# Substitutions in an antibody Fv directed at an Escherichia coli AIDA repeat-containing protein

An arginine on a loop of the Escherichia coli AIDA repeat-containing protein places a long, positively charged side chain beside strands rich in valine and small polar residues. This surface is the site addressed by an antibody Fv.

Target sequence: INTDIVSGLQQIMANGTAEGSIINGGSQVVNEGGLAENSVLNDGGTLDVREKGSATGIQQSSQGALVATTRATRVTGTRADGVAFSIEQGAANNILLANGGVLTVESDTSSDKTQVNMGGREIVKTKATATGRTLTGGEQIVEGVANETTINDGGI

Starting design: VH: EVQLVESGGGLVQPGGSLRLSCAASGYTFTDYYINWVRQAPGKGLEWVGWINTDSGRTTYAADFKRRFTFSLDTSKSTAYLQMNSLRAEDTAVYYCAKNSFGGPFKGANLDVWGQGTLVTVSS VL: DIQLTQSPSSLSASVGDRVTITCSASQDIYEYLNWYQQKPGKAPKVLIYFADFLQSGVPSRFSGSGSGTDFTLTISSLQPEDFATYYCQQSLVSPATFGQGTKVEIK

Predicted starting complex, target first:
């Protein structure tokens, strides 16, 4: 159950569960119906939670790449700075995107207070709303509505 | 301006050795992996491998791991490709390219390339 | 290793044509696919990454689509400067393989 993912790929399929994975430069992908619990997402690692996948108890380093969608069943965890983040019921809060991280805010869903650092991307689809974002070297792609965006050095 | 410049290509006999350099400028060298990609005349692109410029950790495509070695001089922001036991089929333009992100796989693309250096292996 | 097969291997087209190039992967690579353009005598240049994101500075006539194993690069209205060879590349696992290339030539 505990897996150290250094350079490879772990795929969690429907009804599959992984517990306590340590992602150190490899990738963990949580597919529809899969569950990852208490993954440690270190610098250079990637945790990708697909639509209807679940990942809870994530411990995210500042350069750990989180790839997620607001249509995930549940994504929860704590950033390296201690801030809790979540995606639940189509609402994303406090997501940190860095180093290849991507948040897709799907139609009719929302995000709030997304932090988009160097190498991070937030994608706001048509009819989606993103509010209170901070762009520090990160990238935003907006087809929907973006409100109260703060752009710091290097943001776009 | 972010820039990569390869050097060290030339004519070498089969069985010989050659060291290529990739000098980087305009960004923090240790933040991004360096990839090596080659292209034989009239052929497509072939990934040779990459090096983590912070840790020095390397990954090679299987065909190259016995004869090619990557190394770094971080004080000069330079990556090296040491090629040994060269064969005629190693004749190609060799590119170095920078990952767009710090991670080795996910979301990364090769966003800055050098202009390439030609290696010709013939007797 | 993941094999990427592009289709067609070459094509001829006129300025203004819509051009479609496909890339098929030997296994599921989700969205971890990039597209590059290479003109004769030049280094490749990234156009599209993560299947459908346009690299900064690339004209909007280029677009990408697909996920899983089947991906498409589209040029909506071919321009004279688009005559080049195009490569897909997967970024999911090592080795980061390229497709064999698609040469787009002027008709």
């Amino acid at each position: 159950i505990n897996t150290d993912i250094v350079s490879g790929l772990q795929q969690i399929m429907a009804n599959g569960t992984a517990e306590g994975s340590i992602i150190n430069g490899g990738s963990q992908v949580v597919n529809e119906g899969g569950l990852a619990e208490n993954s440690v997402l270190n610098d250079g690692g990637t945790l990708d939670v697909r639509e209807k996948g679940s990942a809870t108890g994530i411990q995210q380093s500042s350069q750990g790449a989180l790839v997620a969608t607001t249509r995930a069943t549940r994504v929860t965890g704590t950033r390296a700075d201690g801030v809790a983040f979540s995606i639940e019921q189509g609402a994303a809060n406090n997501i940190l995107l860095a180093n290849g991280g991507v948040l897709t805010v799907e139609s009719d869903t929302s995000s709030d207070k997304t932090q988009v650092n160097m190498g991070g991307r937030e994608i706001v689809k048509t009819k989606a709303t993103a509010t209170g974002r901070t762009l520090t070297g990160g990238e935003q792609i907006v087809e929907g509505v973006a409100n109260e965006t703060t752009i710091n050095d290097g943001g776009i | 301006e972010v820039q990569l410049v390869e050097s060290g290509g030339g004519l070498v006999q089969p069985g010989g050795s050659l060291r290529l350099s990739c000098a980087a400028s305009g960004y923090t060298f240790t933040d991004y992996y360096i990839n090596w990609v080659r292209q034989a005349p009239g052929k497509g692109l072939e990934w040779v491998g990459w090096i983590n410029t912070d840790s020095g950790r390397t990954t090679y495509a299987a065909d190259f791991k016995r004869r090619f070695t990557f190394s770094l001089d971080t004080s000069k922001s330079t990556a090296y490709l040491q090629m040994n036991s060269l064969r005629a089929e190693d004749t190609a333009v060799y590119y170095c390219a920078k990952n767009s992100f710090g991670g080795p796989f996910k979301g990364a693309n090769l966003d800055v390339w050098g202009q390439g250096t030609l290696v010709t292996v013939s007797s | 290793d993941i094999q990427l097969t592009q289709s067609p291997s070459s094509l001829s087209a006129s300025v203004g044509d819509r051009v479609t190039i496909t890339c098929s992967a030997s296994q599921d690579i989700y969205e971890y696919l990039n597209w590059y353009q290479q003109k004769p005598g030049k280094a490749p240049k990234v156009l599209i990454y993560f299947a459908d994101f346009l690299q900064s500075g690339v004209p909007s006539r280029f677009s990408g689509s697909g996920s899983g194993t089947d991906f498409t690069l589209t040029i909506s209205s071919l321009q004279p400067e688009d005559f080049a060879t195009y490569y897909c590349q997967q970024s999911l696992v090592s080795p980061a393989t390229f497709g064999q290339g698609t040469k787009v030539e002027i008709k």

All structures and binding changes here are predicted and scored by computer, not measured. Antibody residues are labelled HC (heavy chain) or LC (light chain) and numbered sequentially along each chain; unlabelled residues are the target's.

Initially, that arginine, Arg50, forms a salt bridge with LC Glu31, while CDR-H3 reaches from Ser7 to Asn99. Each design modifies the best one so far, called the working design, and is compared with it.

## LC Glu31Asp/Tyr32His/Leu92Met

LC Glu31Asp/Tyr32His/Leu92Met is inferior to the starting design by the score. The original residues provide, respectively, the Arg50 salt bridge, a hydrogen bond to Asp48 and packing against Leu9. Shorter CDR-L1 side chains may fail to reach their partners, but the variant cannot be placed reliably enough to tell.

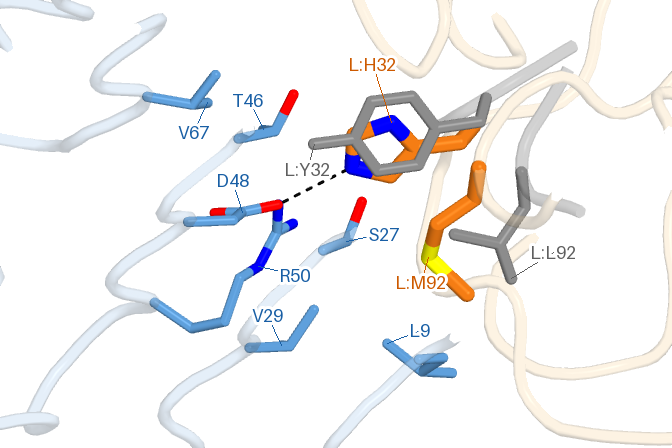
LC Tyr32His/Leu92Met near Leu9 and Asp48, with old side chains gray, new ones orange and target residues blue. In every panel, a dashed line is a polar contact in that particular model; the text follows the consensus of the predictions, so the two can differ.

## HC Phe105Asn/Lys106Phe

HC Phe105Asn/Lys106Phe is expected to enhance affinity greatly and becomes the working design. In CDR-H3, HC Asn105 trades packing against Ser7 for a hydrogen bond to the Gly25 backbone. Where lysine meets only Thr46, HC Phe106 covers Ser27, Val29, Thr46 and Asp48. A hydrophobic group plausibly suits this strand surface, although either substitution could account for the gain.

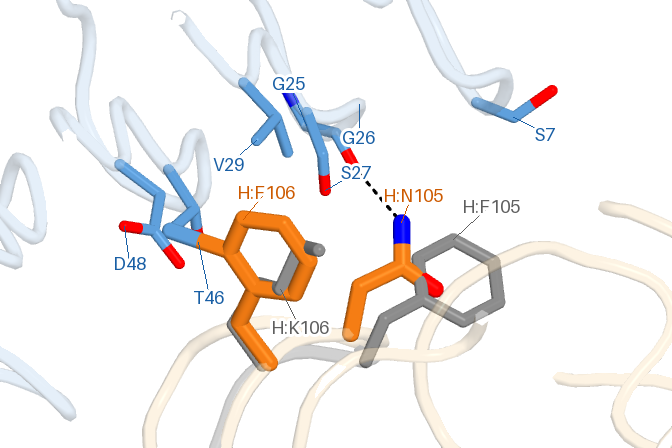
HC Phe105Asn/Lys106Phe with Gly25, Ser27 and Thr46.

## LC Tyr30Asp/Val93Leu

A large reduction in affinity is expected from LC Tyr30Asp/Val93Leu. LC Tyr30 hydrogen-bonds to Gln11 and Asn31 and lies against Val29 and Arg50, while LC Val93 contacts Leu9. Aspartate probably cannot span the tyrosine's partners, though the new arrangement is uncertain.

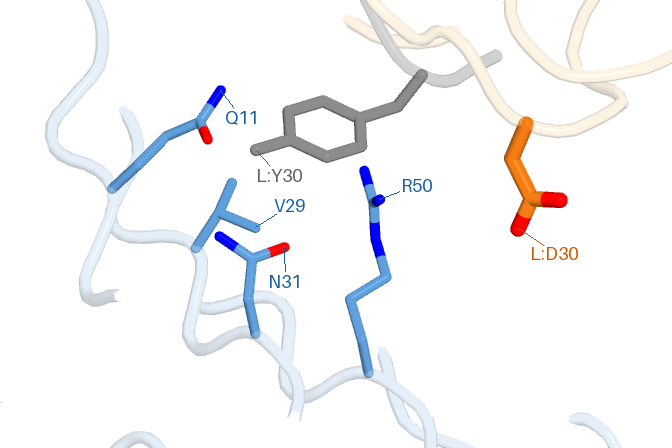
LC Tyr30Asp with Gln11, Val29, Asn31 and Arg50.

## HC Phe101Asp

HC Phe101Asp is far inferior by the score. The CDR-H3 ring rests on Asn99, Gly100 and Gly119, whereas aspartate reaches only the glycines, and nearby loop contacts rearrange. Glycines leave backbone exposed, which likely accommodates a flat ring better than a charge that is costly to bury.

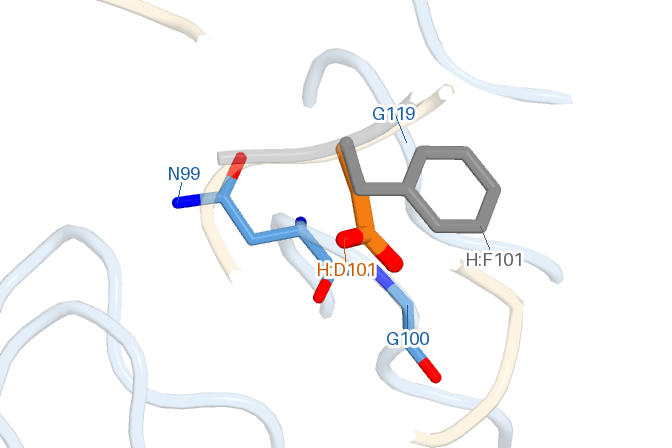
HC Phe101Asp beside Asn99, Gly100 and Gly119.

## HC Asn105Phe and LC Glu31Tyr/Ser94Ala

HC Asn105Phe with LC Glu31Tyr/Ser94Ala is expected to reduce affinity sharply. The substitutions remove the groups that bond to Gly25 and pair with Arg50; LC Ser94 only grazes Ser7. Lost polar interactions are a plausible cause, but no dependable structure emerges.

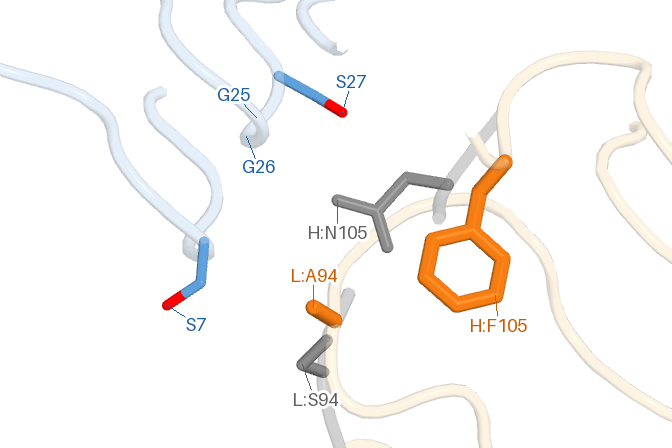
HC Asn105Phe and LC Ser94Ala near Ser7 and Gly25.

## HC Arg57Tyr

HC Arg57Tyr is about equivalent by the score and is not retained. The CDR-H2 arginine leans on Val6, while tyrosine finds no lasting partner, suggesting that this contact contributes little.

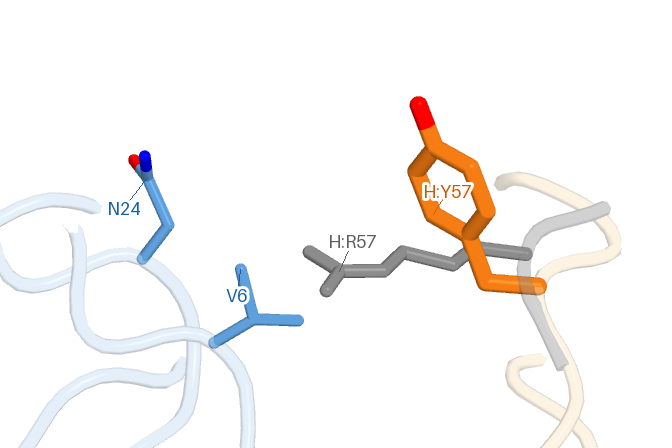
HC Arg57Tyr with Val6 and Asn24.

## HC Pro104Met/Phe106Leu and LC Phe50Trp

HC Pro104Met/Phe106Leu with LC Phe50Trp is superior by the score and is carried forward. HC Leu106 keeps Ser27 and Thr46, gives up Val29 and Asp48, and hydrogen-bonds through its backbone to Thr46. In CDR-L2, LC Trp50 reaches Val67, where phenylalanine has no stable contact. HC Met104, like proline, only skims the surface. The antibody also shifts on the target, so the benefit may be collective.

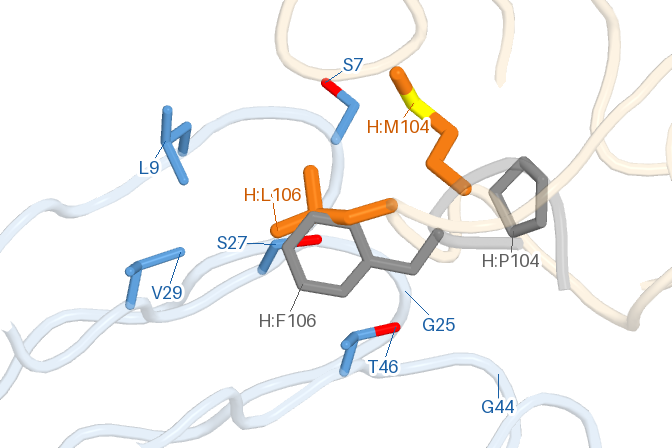
HC Pro104Met/Phe106Leu with Gly25, Ser27 and Thr46.

## HC Thr59Ile/Phe101Trp/Gly103Asp

By the score, HC Thr59Ile/Phe101Trp/Gly103Asp is far inferior. HC Ile59 remains marginal at Ser7, HC Trp101 adds packing and a hydrogen bond to the Gly119 backbone, and HC Asp103 meets Gly44 more fully than glycine does. These added contacts do not explain the loss.

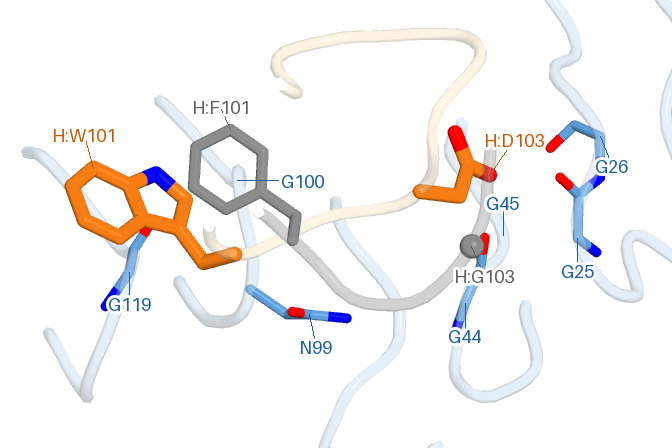
HC Phe101Trp/Gly103Asp near Gly44, Asn99 and Gly119.

## HC Gly102Gln

HC Gly102Gln is expected to enhance affinity and joins the working design. Its backbone hydrogen bond to Asn99 persists, and the new side chain settles against the same residue, probably reinforcing an existing anchor.

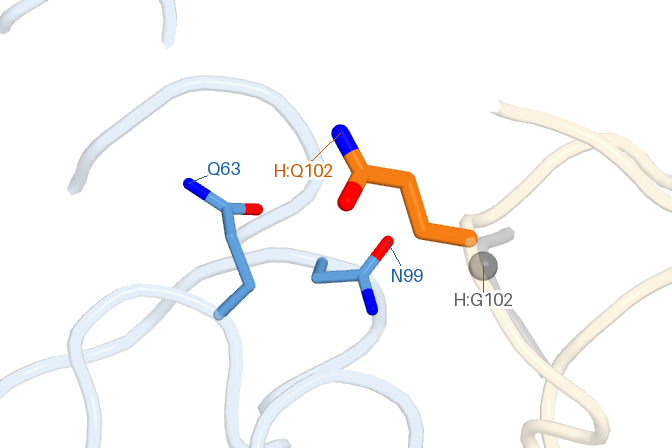
HC Gly102Gln with Gln63 and Asn99.

## HC Leu106Met and LC Glu31Tyr

Combining HC Leu106Met with LC Glu31Tyr gives a design far inferior by the score. Methionine retains Ser27 but loses both interactions with Thr46. Tyrosine touches Arg50 but cannot balance its charge. Additional light-chain packing at Gln11 and Val67 apparently fails to compensate.

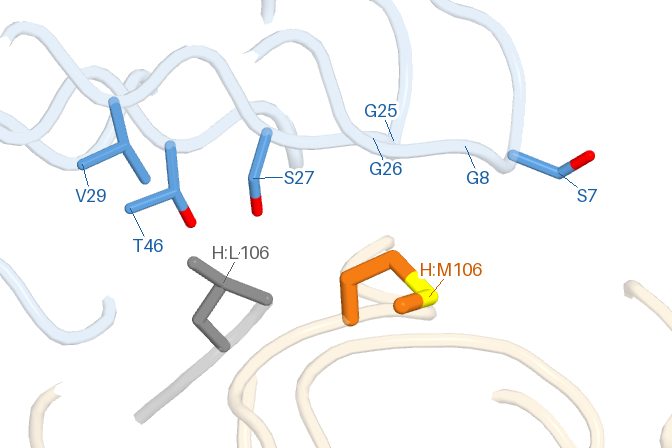
HC Leu106Met beside Ser27 and Thr46.

## HC Phe101Leu/Leu106Tyr and LC Leu92Phe

Expected affinity falls steeply with HC Phe101Leu/Leu106Tyr and LC Leu92Phe. HC Leu101 loses Gly119, and HC Tyr106 leaves Ser27 and Thr46 to pack and hydrogen-bond at Ser7. In CDR-L3, LC Phe92 preserves the Leu9 contact, making the heavy-chain changes the likelier cause.

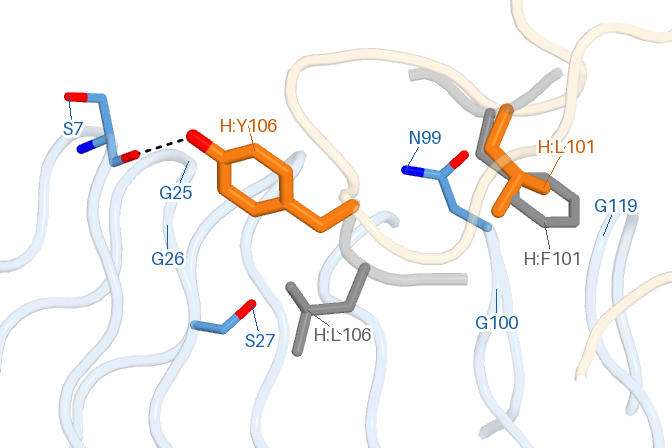
HC Phe101Leu/Leu106Tyr with Ser7, Ser27, Asn99 and Gly119.

## HC Phe101Leu and LC Tyr30Asn

HC Phe101Leu with LC Tyr30Asn is inferior by the score. Leucine again misses Gly119, and asparagine keeps only Arg50, losing Val29 and the hydrogen bonds to Gln11 and Asn31. Both replacements seem too small to cover what the rings do.

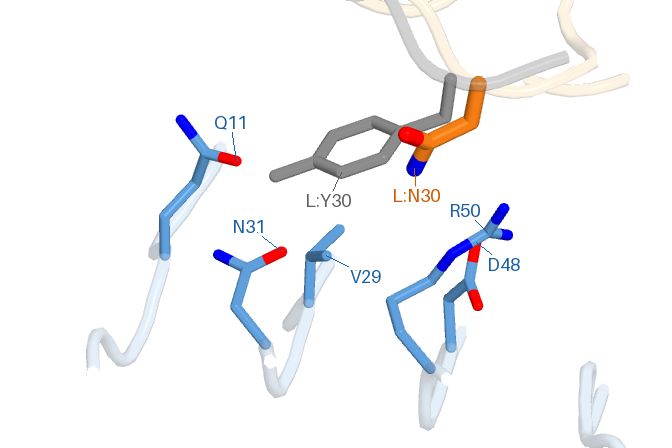
LC Tyr30Asn near Gln11, Asn31 and Arg50.

## LC Tyr30Val/Phe53Val

LC Tyr30Val/Phe53Val is expected to reduce affinity greatly. Besides the tyrosine's hydrogen-bonding group, it removes a CDR-L2 ring that lies against Val102, Arg121, Ile123 and Ile141. Valine is hydrophobic but probably lacks the reach; the resulting complex is too uncertain to confirm this.

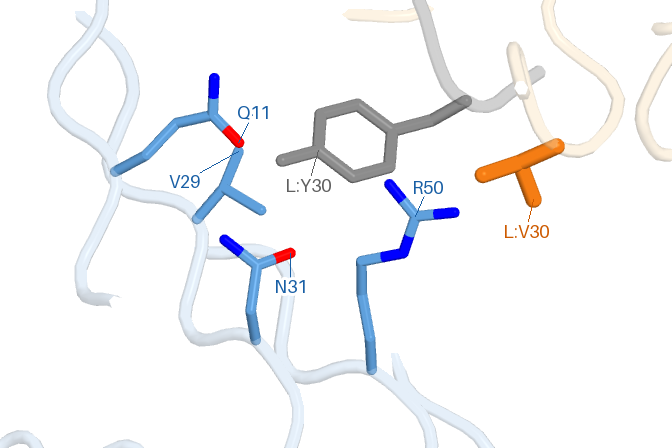
LC Tyr30Val with Gln11, Val29, Asn31 and Arg50.

## HC Phe101Trp and LC Phe53Leu

The pairing of HC Phe101Trp and LC Phe53Leu is far inferior by the score. Despite its size, tryptophan here loses Gly119. Leucine holds only Arg121, presumably leaving the adjacent hydrophobic patch uncovered.

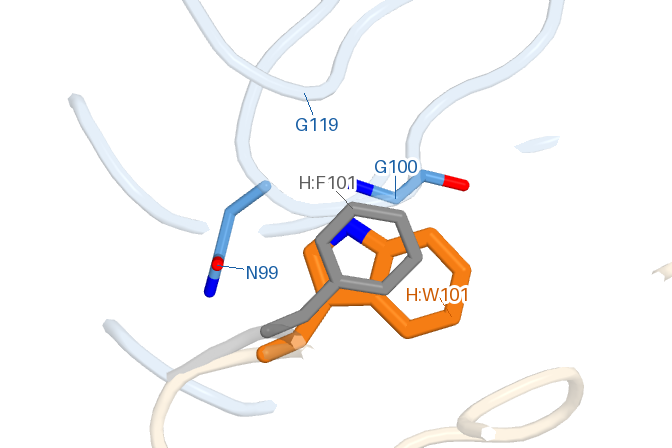
HC Phe101Trp beside Asn99, Gly100 and Gly119.

## LC Tyr30Met/Phe53Leu/Val93Leu

LC Tyr30Met/Phe53Leu/Val93Leu brings a large drop in expected affinity. Methionine retains Val29 and Arg50 without the tyrosine's hydrogen bonds, LC Leu53 loses Val102 and Ile141, and LC Leu93 scarcely reaches Leu9. HC Met104 gains contacts at Gly8 and Ser27 while HC Leu106 releases Thr46, so the disturbance appears to spread across both chains.

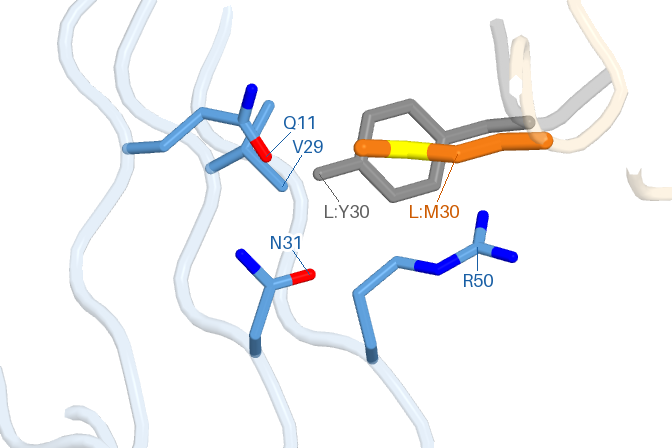
LC Tyr30Met near Gln11, Val29, Asn31 and Arg50.

## HC Met104Ala/Leu106Ile

HC Met104Ala/Leu106Ile is superior by the score and is adopted. Alanine, like methionine, brushes Gly25 and Gly44. Isoleucine maintains packing against Ser27 and Thr46, though the backbone hydrogen bond disappears. The contacts offer no clear explanation, but less flexible side chains may cost less to immobilize.

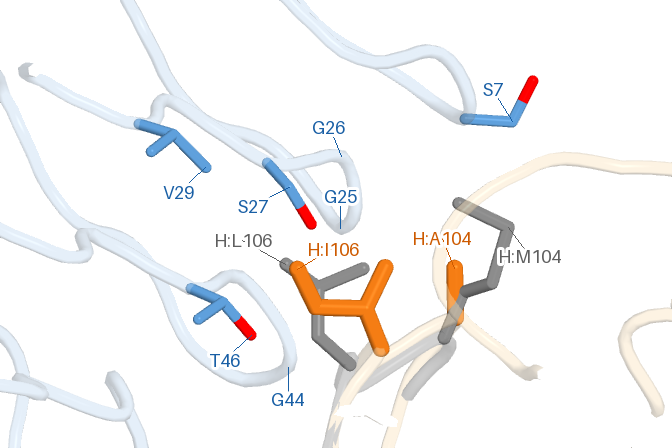
HC Met104Ala/Leu106Ile with Gly25, Ser27, Gly44 and Thr46.

## The accumulated substitutions

The best design carries HC Gly102Gln/Pro104Ala/Phe105Asn/Lys106Ile and LC Phe50Trp. It is far superior to the start by the score, and its interface is predicted with confidence. HC Asn105 now bonds to the Asn99 backbone, and LC Trp50 is no longer among the steady contacts.

Final design: VH: EVQLVESGGGLVQPGGSLRLSCAASGYTFTDYYINWVRQAPGKGLEWVGWINTDSGRTTYAADFKRRFTFSLDTSKSTAYLQMNSLRAEDTAVYYCAKNSFQGANIGANLDVWGQGTLVTVSS VL: DIQLTQSPSSLSASVGDRVTITCSASQDIYEYLNWYQQKPGKAPKVLIYWADFLQSGVPSRFSGSGSGTDFTLTISSLQPEDFATYYCQQSLVSPATFGQGTKVEIK

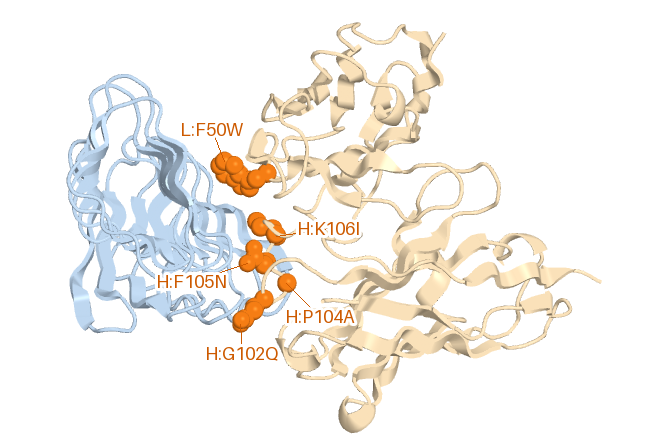
The final complex, with the target pale blue, the binder pale orange and side chains that differ from the start as orange spheres.

The predictions favor a light chain that meets the polar patch with LC Tyr30 at Gln11 and Asn31, acidic LC Glu31 at Arg50, and LC Tyr32 at Asp48. Hydrophobic cover comes from LC Phe53 over Val102 and Ile123 and from LC Leu92 at Leu9. These preferences are inferred from combined substitutions.

In CDR-H3, the clearest evidence supports HC Phe101 over Gly100 and Gly119, and HC Gln102 against Asn99. The favored loop also has small HC Ala104, polar HC Asn105 and a branched hydrophobic residue, such as HC Ile106, on Ser27 and Thr46. The predictions argue against shrinking the light-chain rings, giving up the Arg50 salt bridge, placing a carboxylate on the glycine patch, or introducing side chains that draw the loop away from Thr46.